# Editing a minibinder against a Kosmotogaceae PIN-family protein

The target is a putative toxin-antitoxin system toxin component of the PIN family, from Kosmotogaceae.

Target sequence: MRIVLDTNVLVSALINPYGKPAAVLNAILSRFVVPCYDARIIDEYERVLRRPRFQFSNDDIRSLLDFFLREGSFGSPEPVSIKLPDLSDLPFVEVARASGAPIVTGNAKHFPENLARVMSPAMLVDVIHKRY

Starting binder: MSESEEEKIDRVLELLQGPPNLSEEDAEFFDELFGRMSEEEFEEFLRRALARARERGLSERELENARFALRLWYRMYRRHYRRALRERRRR

Modelled complex:
């Protein structure tokens, strides 16, 4: 199953191993879920994960991004000429539309439903459990 | 020893290879397993887990991914356990 992973879900997963975001990351690590991305999305993951407040080691960040590059799905989306509440979310919408994959996010308000499918981490977990 | 290290390794590998059971019970299992491990103990656990995974037929790529995933889990749950332990020792 392919998804577009919101950066905030990735950060939450690494901080709190008991939450639904961590469960999504575990599904990615076990290859049940394939993250779709482009260069802008990977750059955002790296930039956000390097923030000092999170105290992630550089080696762990590189290993995680290397895993995404190795096991994930790189996209080359066409630009979408639309207005979004936050323009930094545009790469996620463009990759989601190109791949047909839902955006997995805790902030559904950032992503108009007419542009791409949106799922919460909890919804994705439920889909995985029902399928297996 | 009622729950052997082999049984714990098998459960870890099942969680890694199968659909993730994302219950609080699984998180407690990882917390108890990895939270108290030293880095030396973890490296030995990892070596045994990867040997078991190879016996199960995982490819070299899958073994590399398992190594990464187990190390990430160890760091996440060890960090979480130590934070929680410090909070309980304070009044």
């Amino acid at each position: 199953m392919r998804i577009v992973l919101d950066t905030n879900v990735l950060v939450s997963a690494l901080i709190n191993p008991y939450g639904k975001p961590a469960a999504v990351l575990n599904a990615i690590l076990s290859r049940f879920v394939v993250p779709c991305y482009d260069a802008r999305i990977i750059d955002e993951y790296e930039r956000v994960l390097r923030r000092p407040r999170f105290q992630f080691s550089n080696d762990d960040i590189r290993s995680l991004l290397d895993f995404f590059l190795r096991e994930g799905s790189f996209g080359s989306p066409e630009p979408v000429s639309i207005k979004l509440p936050d323009l930094s979310d545009l790469p996620f919408v463009e990759v989601a539309r190109a791949s047909g994959a839902p955006i997995v996010t805790g902030n559904a308000k950032h992503f108009p439903e007419n542009l791409a499918r949106v799922m919460s981490p909890a919804m994705l977990v439920d889909v995985i459990h029902k399928r297996y | 020893m009622s729950e052997s290290e082999e049984e714990k390794i098998d459960r870890v590998l099942e969680l890694l290879q199968g659909p993730p059971n994302l219950s609080e019970e699984d998180a407690e299992f990882f917390d108890e397993l990895f939270g108290r491990m030293s880095e030396e103990e973890f490296e030995e656990f990892l070596r045994r887990a990867l040997a078991r995974a190879r016996e199960r037929g995982l490819s070299e790529r899958e073994l590399e991914n398992a190594r990464f995933a187990l190390r990430l889990w160890y760091r996440m749950y060890r960090r979480h356990y130590r934070r929680a332990l410090r909070e309980r020792r304070r009044r």

All structures and binding outcomes here were computed, and none was measured in a laboratory.

## 1. G18→S

G18→S left predicted affinity about the same. Glycine and serine alike only grazed target S30 and F32 from this binder loop, so the added hydroxyl found no partner. The starting design remained the running best.

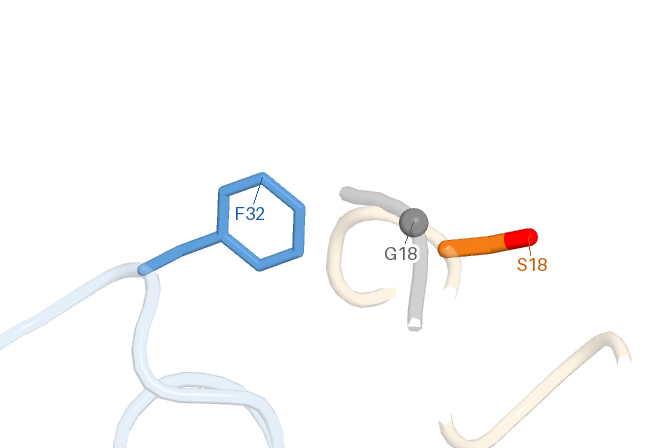
G18→S near target F32, with the old side chain gray, the new one orange and target residues blue. Here and below, any dashes link polar atoms that lie close in one sampled model; the description keeps to bonds found in a majority of the models.

## 2. P20→Q + L22→W + W73→V

Predicted affinity was lower with P20→Q + L22→W + W73→V, and the variant was dropped. Binder P20 had rested on target A27, F32 and I128, while L22 grazed target N26 and W73 hydrogen-bonded to it. Losing a rigid proline and a large ring could both matter, but the new pose was too uncertain to interpret.

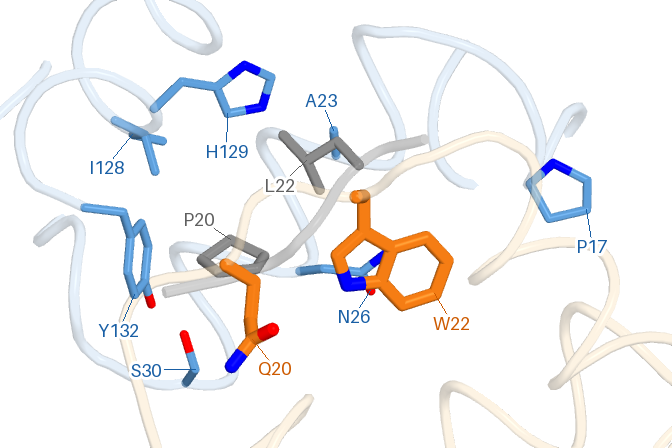
P20→Q and L22→W near target A23, N26, I128 and Y132.

## 3. L22→I + E28→D + H80→N

L22→I + E28→D + H80→N made little difference to predicted affinity and was not kept. The isoleucine reached target A23, V125 and H129, and the aspartate hydrogen-bonded to target Y18. The asparagine retained histidine's contact with target P17 but lost Y18, so gains and losses may have cancelled.

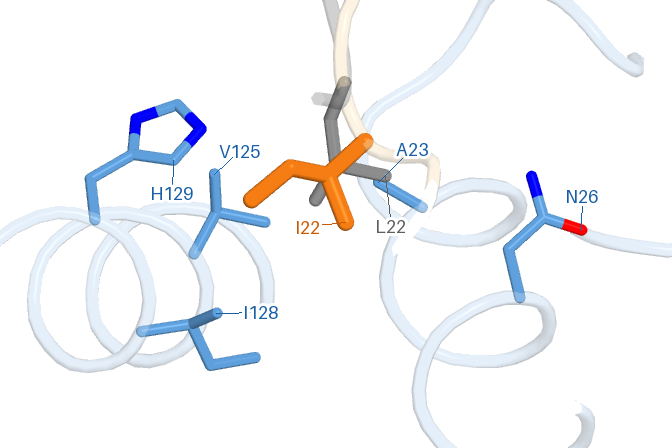
L22→I near target A23, V125 and H129.

## 4. D26→E

With D26→E, predicted affinity was much higher, making this the running best. In binder helix 2, aspartate had made no steady contact, and glutamate merely brushed target N26. Elsewhere, binder L22 replaced P20 against target I128, W73 reached target L29, and M76 reached target L25. Glutamate favors helices more than aspartate does and may have helped seat the binder, but its own contact does not explain the gain.

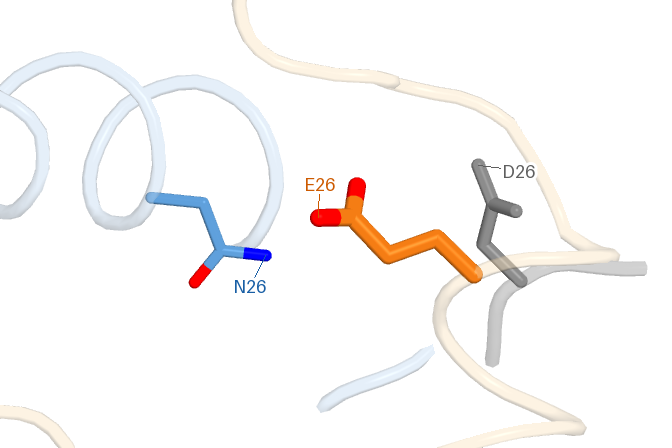
D26→E beside target N26.

## 5. A27→D

A27→D gave lower predicted affinity and was discarded. Both side chains lay against target Y18, but binder Y77 lost a hydrogen bond to the backbone of target P17. A carboxylate is costly to strip of water and may suit this aromatic surface poorly.

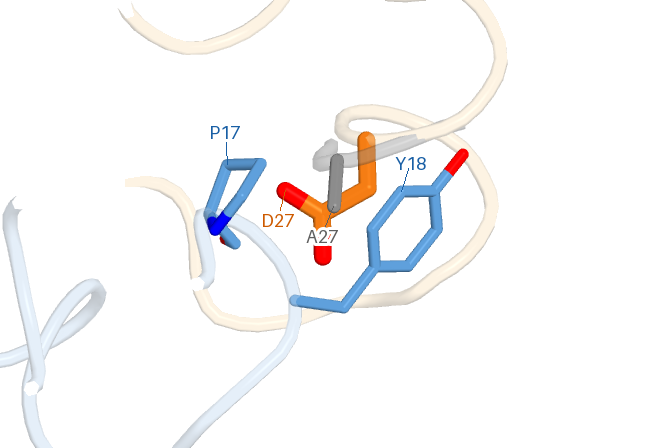
A27→D beside target P17 and Y18.

## 6. D31→E

Predicted affinity held roughly steady with D31→E, so the running best stood. Either acid touched and hydrogen-bonded to target Y18, suggesting that this helix 2 position tolerated the extra length.

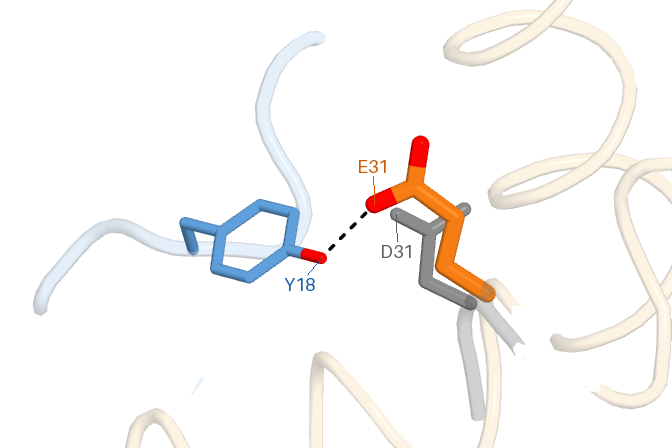
D31→E beside target Y18.

## 7. R79→H

R79→H made predicted affinity much lower and was set aside. From binder helix 4, arginine had hydrogen-bonded to the backbone of target F54 and leaned on F56. Histidine only skimmed target F54 and Q55, probably because it was too short to engage that loop.

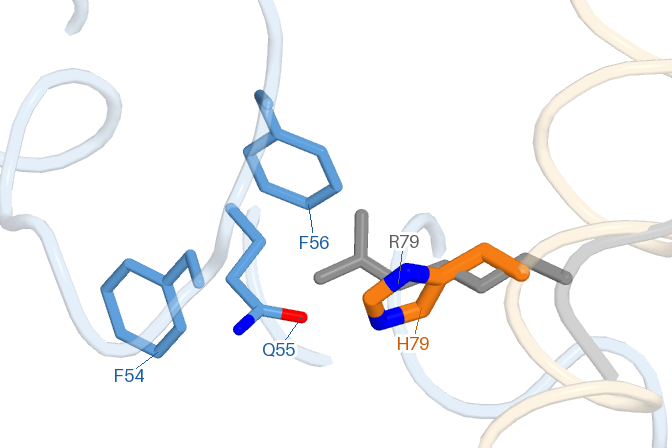
R79→H near target F54, Q55 and F56.

## 8. N65→Q

Predicted affinity was far lower after N65→Q, which was not kept. In helix 4, asparagine had touched target F67 and E71 and hydrogen-bonded to R70 and E71. Glutamine lay against target R31 and E71 without those bonds, and binder F68 shifted from target L29, S63 and L64 toward R70. One extra methylene apparently misplaced the amide and disturbed the neighboring packing.

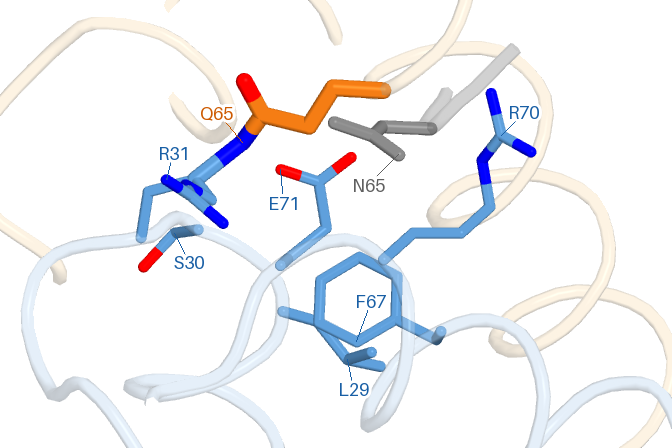
N65→Q among target R31, F67, R70 and E71.

## 9. E24→Y + A69→Y + R75→H

E24→Y + A69→Y + R75→H had much lower predicted affinity and was abandoned. Binder Y24 settled on target Y18, and Y69 added a hydrogen bond to target N26 while keeping alanine's contact with L29. However, H75 lost arginine's salt bridge to target D60, and binder R61 and N65 lost hydrogen bonds to target R70 and E71, respectively. Either the missing charge or the added bulk could have been responsible.

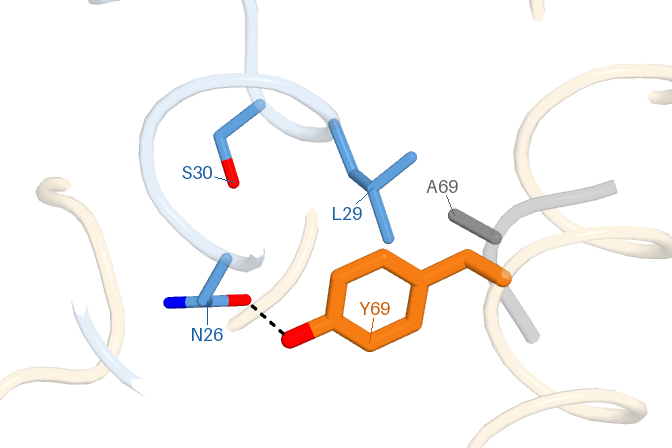
A69→Y near target N26, L29 and S30.

## 10. A27→H + D31→T + F68→V

Predicted affinity was higher for A27→H + D31→T + F68→V, which became the running best. Binder H27 stayed against target Y18 and added a backbone hydrogen bond, while T31 preserved aspartate's hydrogen bond to that tyrosine. Valine kept only target S63 from phenylalanine's patch of L29, S63, L64 and F67. The binder loop also gained backbone hydrogen bonds, from G18 to target Y132 and from P20 to target N26. The binder may have seated better overall, though no edit could be credited individually.

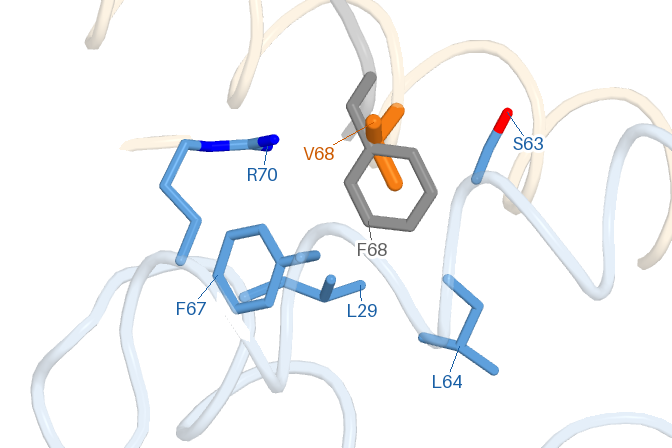
F68→V near target L29, S63, L64 and F67.

## 11. R61→Y + V68→W + H80→W

R61→Y + V68→W + H80→W brought much lower predicted affinity and was dropped. Binder W68 covered target L29, S63, L64 and F67, and W80 added target N16 to histidine's P17 and Y18. Y61 hydrogen-bonded to target E71 but gave up arginine's salt bridge there and its bond to the R70 backbone. Broader aromatic coverage may not have repaid those polar losses, or the rings may have crowded the interface.

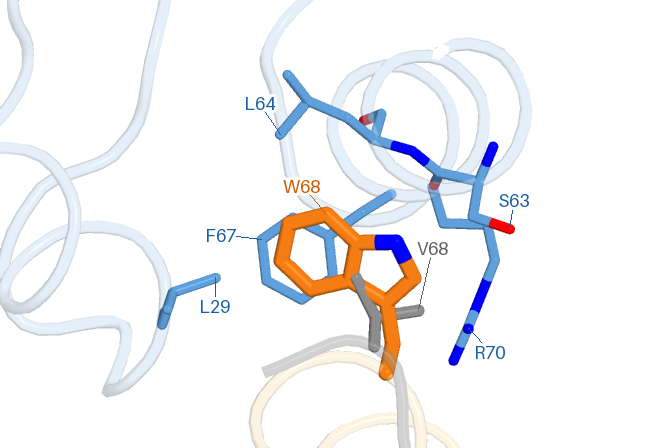
V68→W near target L29, S63, L64 and F67.

## 12. L22→F + E64→D + N65→R

Predicted affinity barely moved with L22→F + E64→D + N65→R, and the running best stayed. Binder F22 grazed target N26 as leucine had, while D64 formed a salt bridge with target R70. R65 traded asparagine's hydrogen bonds for packing on target L29, S30 and F67. Asparagine was therefore replaceable in this setting, perhaps because the new contacts compensated.

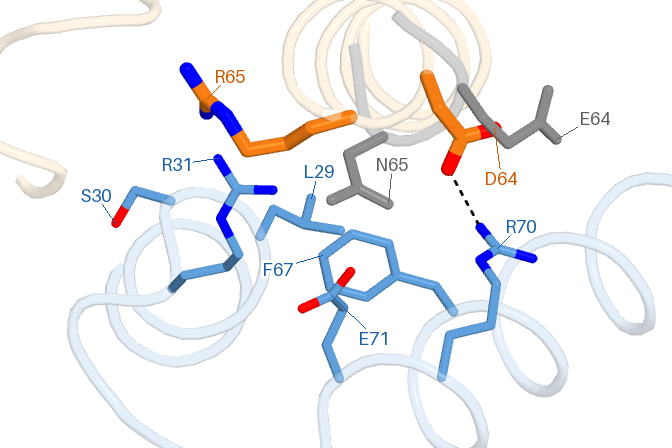
N65→R and E64→D near target L29, S30, F67 and R70.

## 13. L22→F + H27→F + R71→K

For L22→F + H27→F + R71→K, predicted affinity was lower, and the edits were discarded. Binder F22 now pressed on target N26, and K71 brushed target D59 where arginine had brushed D60. F27 still touched target Y18 but lacked the backbone hydrogen bond, a plausible though unisolated cause.

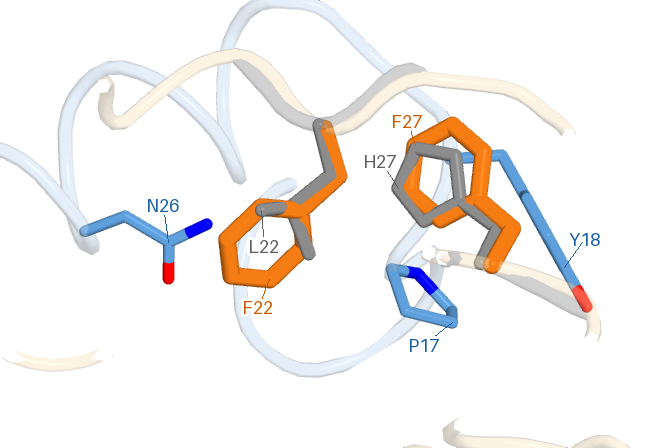
H27→F and L22→F near target P17, Y18 and N26.

## 14. L85→E

L85→E left predicted affinity essentially unchanged and was not adopted. Neither side chain made steady target contact from this late position in helix 4, which probably explains why the charge mattered little.

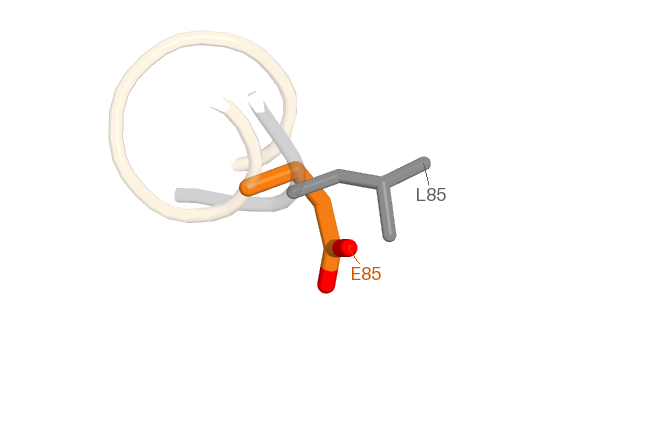
L85→E, with no target residue close enough to draw.

## 15. P20→V + H27→I + Y77→F

Predicted affinity was far lower with P20→V + H27→I + Y77→F, so the running best stood. Proline had nestled among target N26, A27, I128 and Y132, with a backbone hydrogen bond to N26; valine scarcely reached N26. Binder I27 touched target P17 and Y18 without the backbone bond, F77 lost contact with Y18, and T31 lost its hydrogen bond to it. Two separate anchors seem to have loosened together.

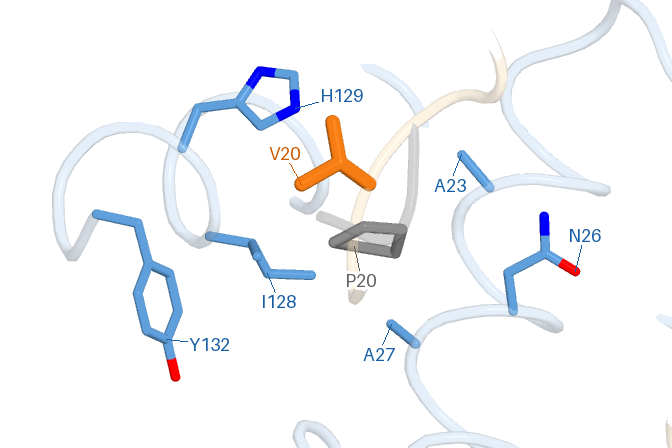
P20→V near target N26, A27, I128 and Y132.

## 16. G18→S + N21→P + F30→L

G18→S + N21→P + F30→L gave higher predicted affinity and became the running best. Binder P21 sat on target V125 and H129, where asparagine had touched A23 and V125. Binder P19 gained target F32 and P20 gained A23, although positions 18 and 20 lost their backbone hydrogen bonds. Position 30 made no steady contact before or after. A third consecutive proline may have stiffened the loop favorably, since G18→S alone had been neutral in the starting design, but an indirect effect of L30 remained possible.

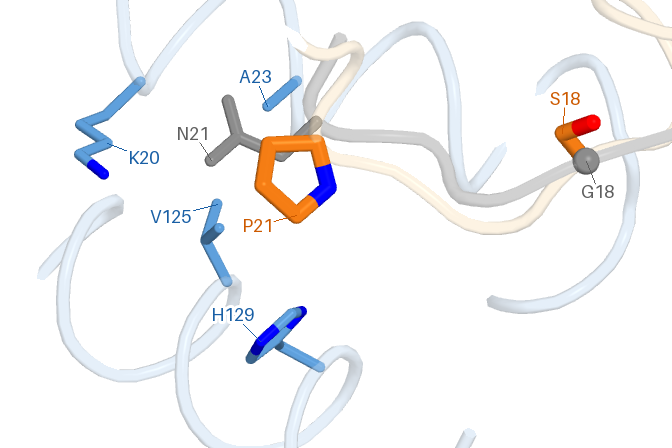
N21→P and G18→S, with target A23, V125 and H129.

## 17. K8→R + Q17→M + W73→H

Predicted affinity was similar after K8→R + Q17→M + W73→H, which was not carried forward. In binder helix 1, position 8 stayed clear of the target and position 17 still only grazed target F32. Histidine lost tryptophan's packing on target N26 but kept the hydrogen bond, suggesting that a smaller polar ring could suffice.

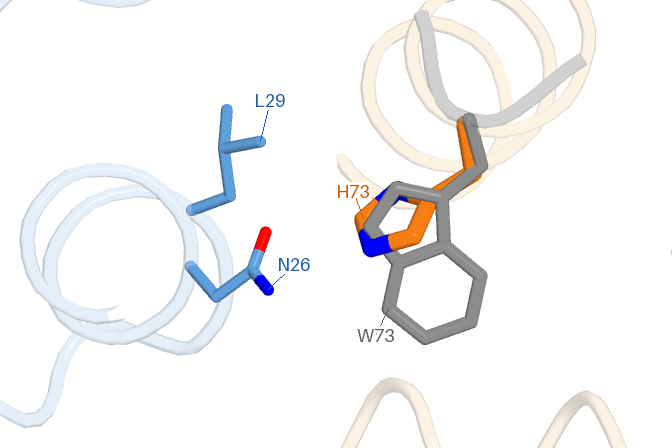
W73→H near target N26 and L29.

## 18. S18→R + A69→V + Y77→R

S18→R + A69→V + Y77→R resulted in much lower predicted affinity and was dropped. Position 18 still skimmed target S30 and F32, and position 69 still met target L29. R77 kept target P17 but lost Y18, while binder H27 lost its backbone bond to Y18. Both variants replacing Y77 lost its Y18 contact and both enlarging A69 fared poorly, so either edit could have contributed.

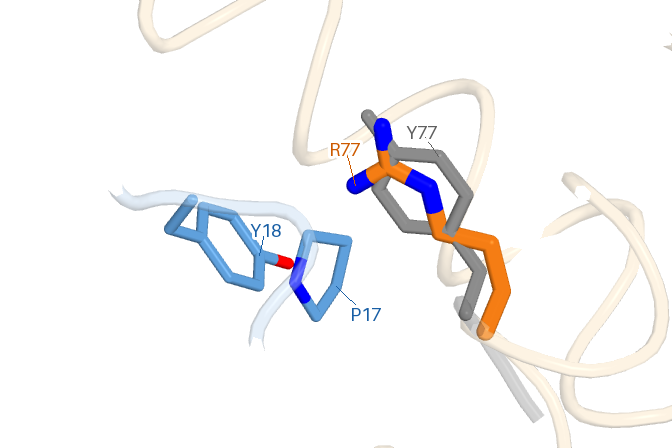
Y77→R beside target P17 and Y18.

## 19. R71→K

R71→K had little effect on predicted affinity and was not kept. Arginine had rested on target D60, which lysine only brushed. That contact appeared dispensable, perhaps because binder R75 supplied the salt bridge to D60.

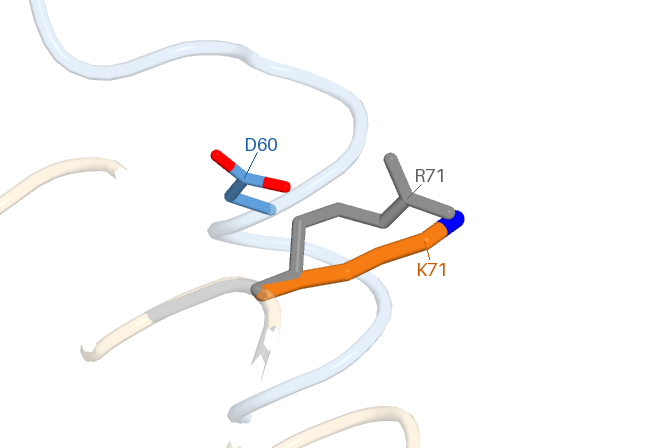
R71→K beside target D60.

## The final design and what the target favors

The best design overall was variant 16, carrying G18→S + N21→P + D26→E + A27→H + F30→L + D31→T + F68→V. Its modelled interface was confident, and its predicted affinity was much higher than that of the start.

Final binder: MSESEEEKIDRVLELLQSPPPLSEEEHEFLTELFGRMSEEEFEEFLRRALARARERGLSERELENARVALRLWYRMYRRHYRRALRERRRR

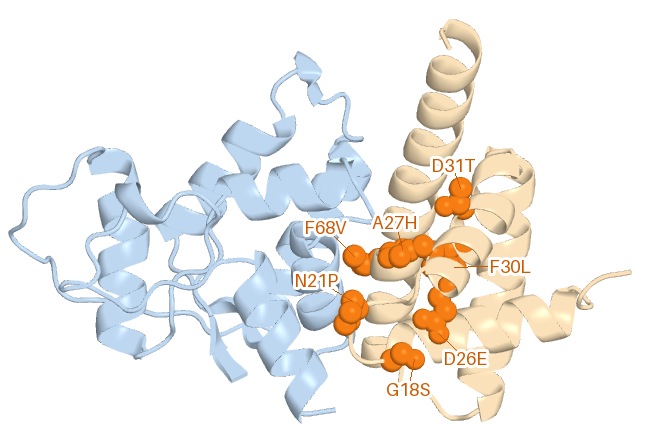
The final complex, with the target pale blue, the binder pale orange and side chains differing from the start as orange spheres.

The predictions favored surrounding target P17 and Y18 with rings and hydrogen-bonding groups, supplied by binder H27, E28, T31, Y77 and H80. Prolines at binder positions 19 to 21 suited the largely nonpolar patch of target A23, A27, F32, V125, I128, H129 and Y132. Glutamate was strongly preferred to aspartate at binder position 26, despite little direct contact.

Along binder helix 4, the favored pattern placed nonpolar A69, L72 and M76 over target L14, P17, L29 and L64, with a hydrogen-bonding ring at 73 facing target N26. Small valine was enough at binder position 68. Around this core, binder R61 and N65 engaged target R70 and E71, and R75 paired with target D60. Arginine was also strongly preferred to histidine at binder position 79, although its contact with target F54 was not evident in the final model.

The clearest edits to avoid, according to the predictions, were N65→Q, R79→H and A27→D. Combined variants also cautioned against replacing binder P20 or Y77, and against adding aromatic bulk while giving up salt bridges.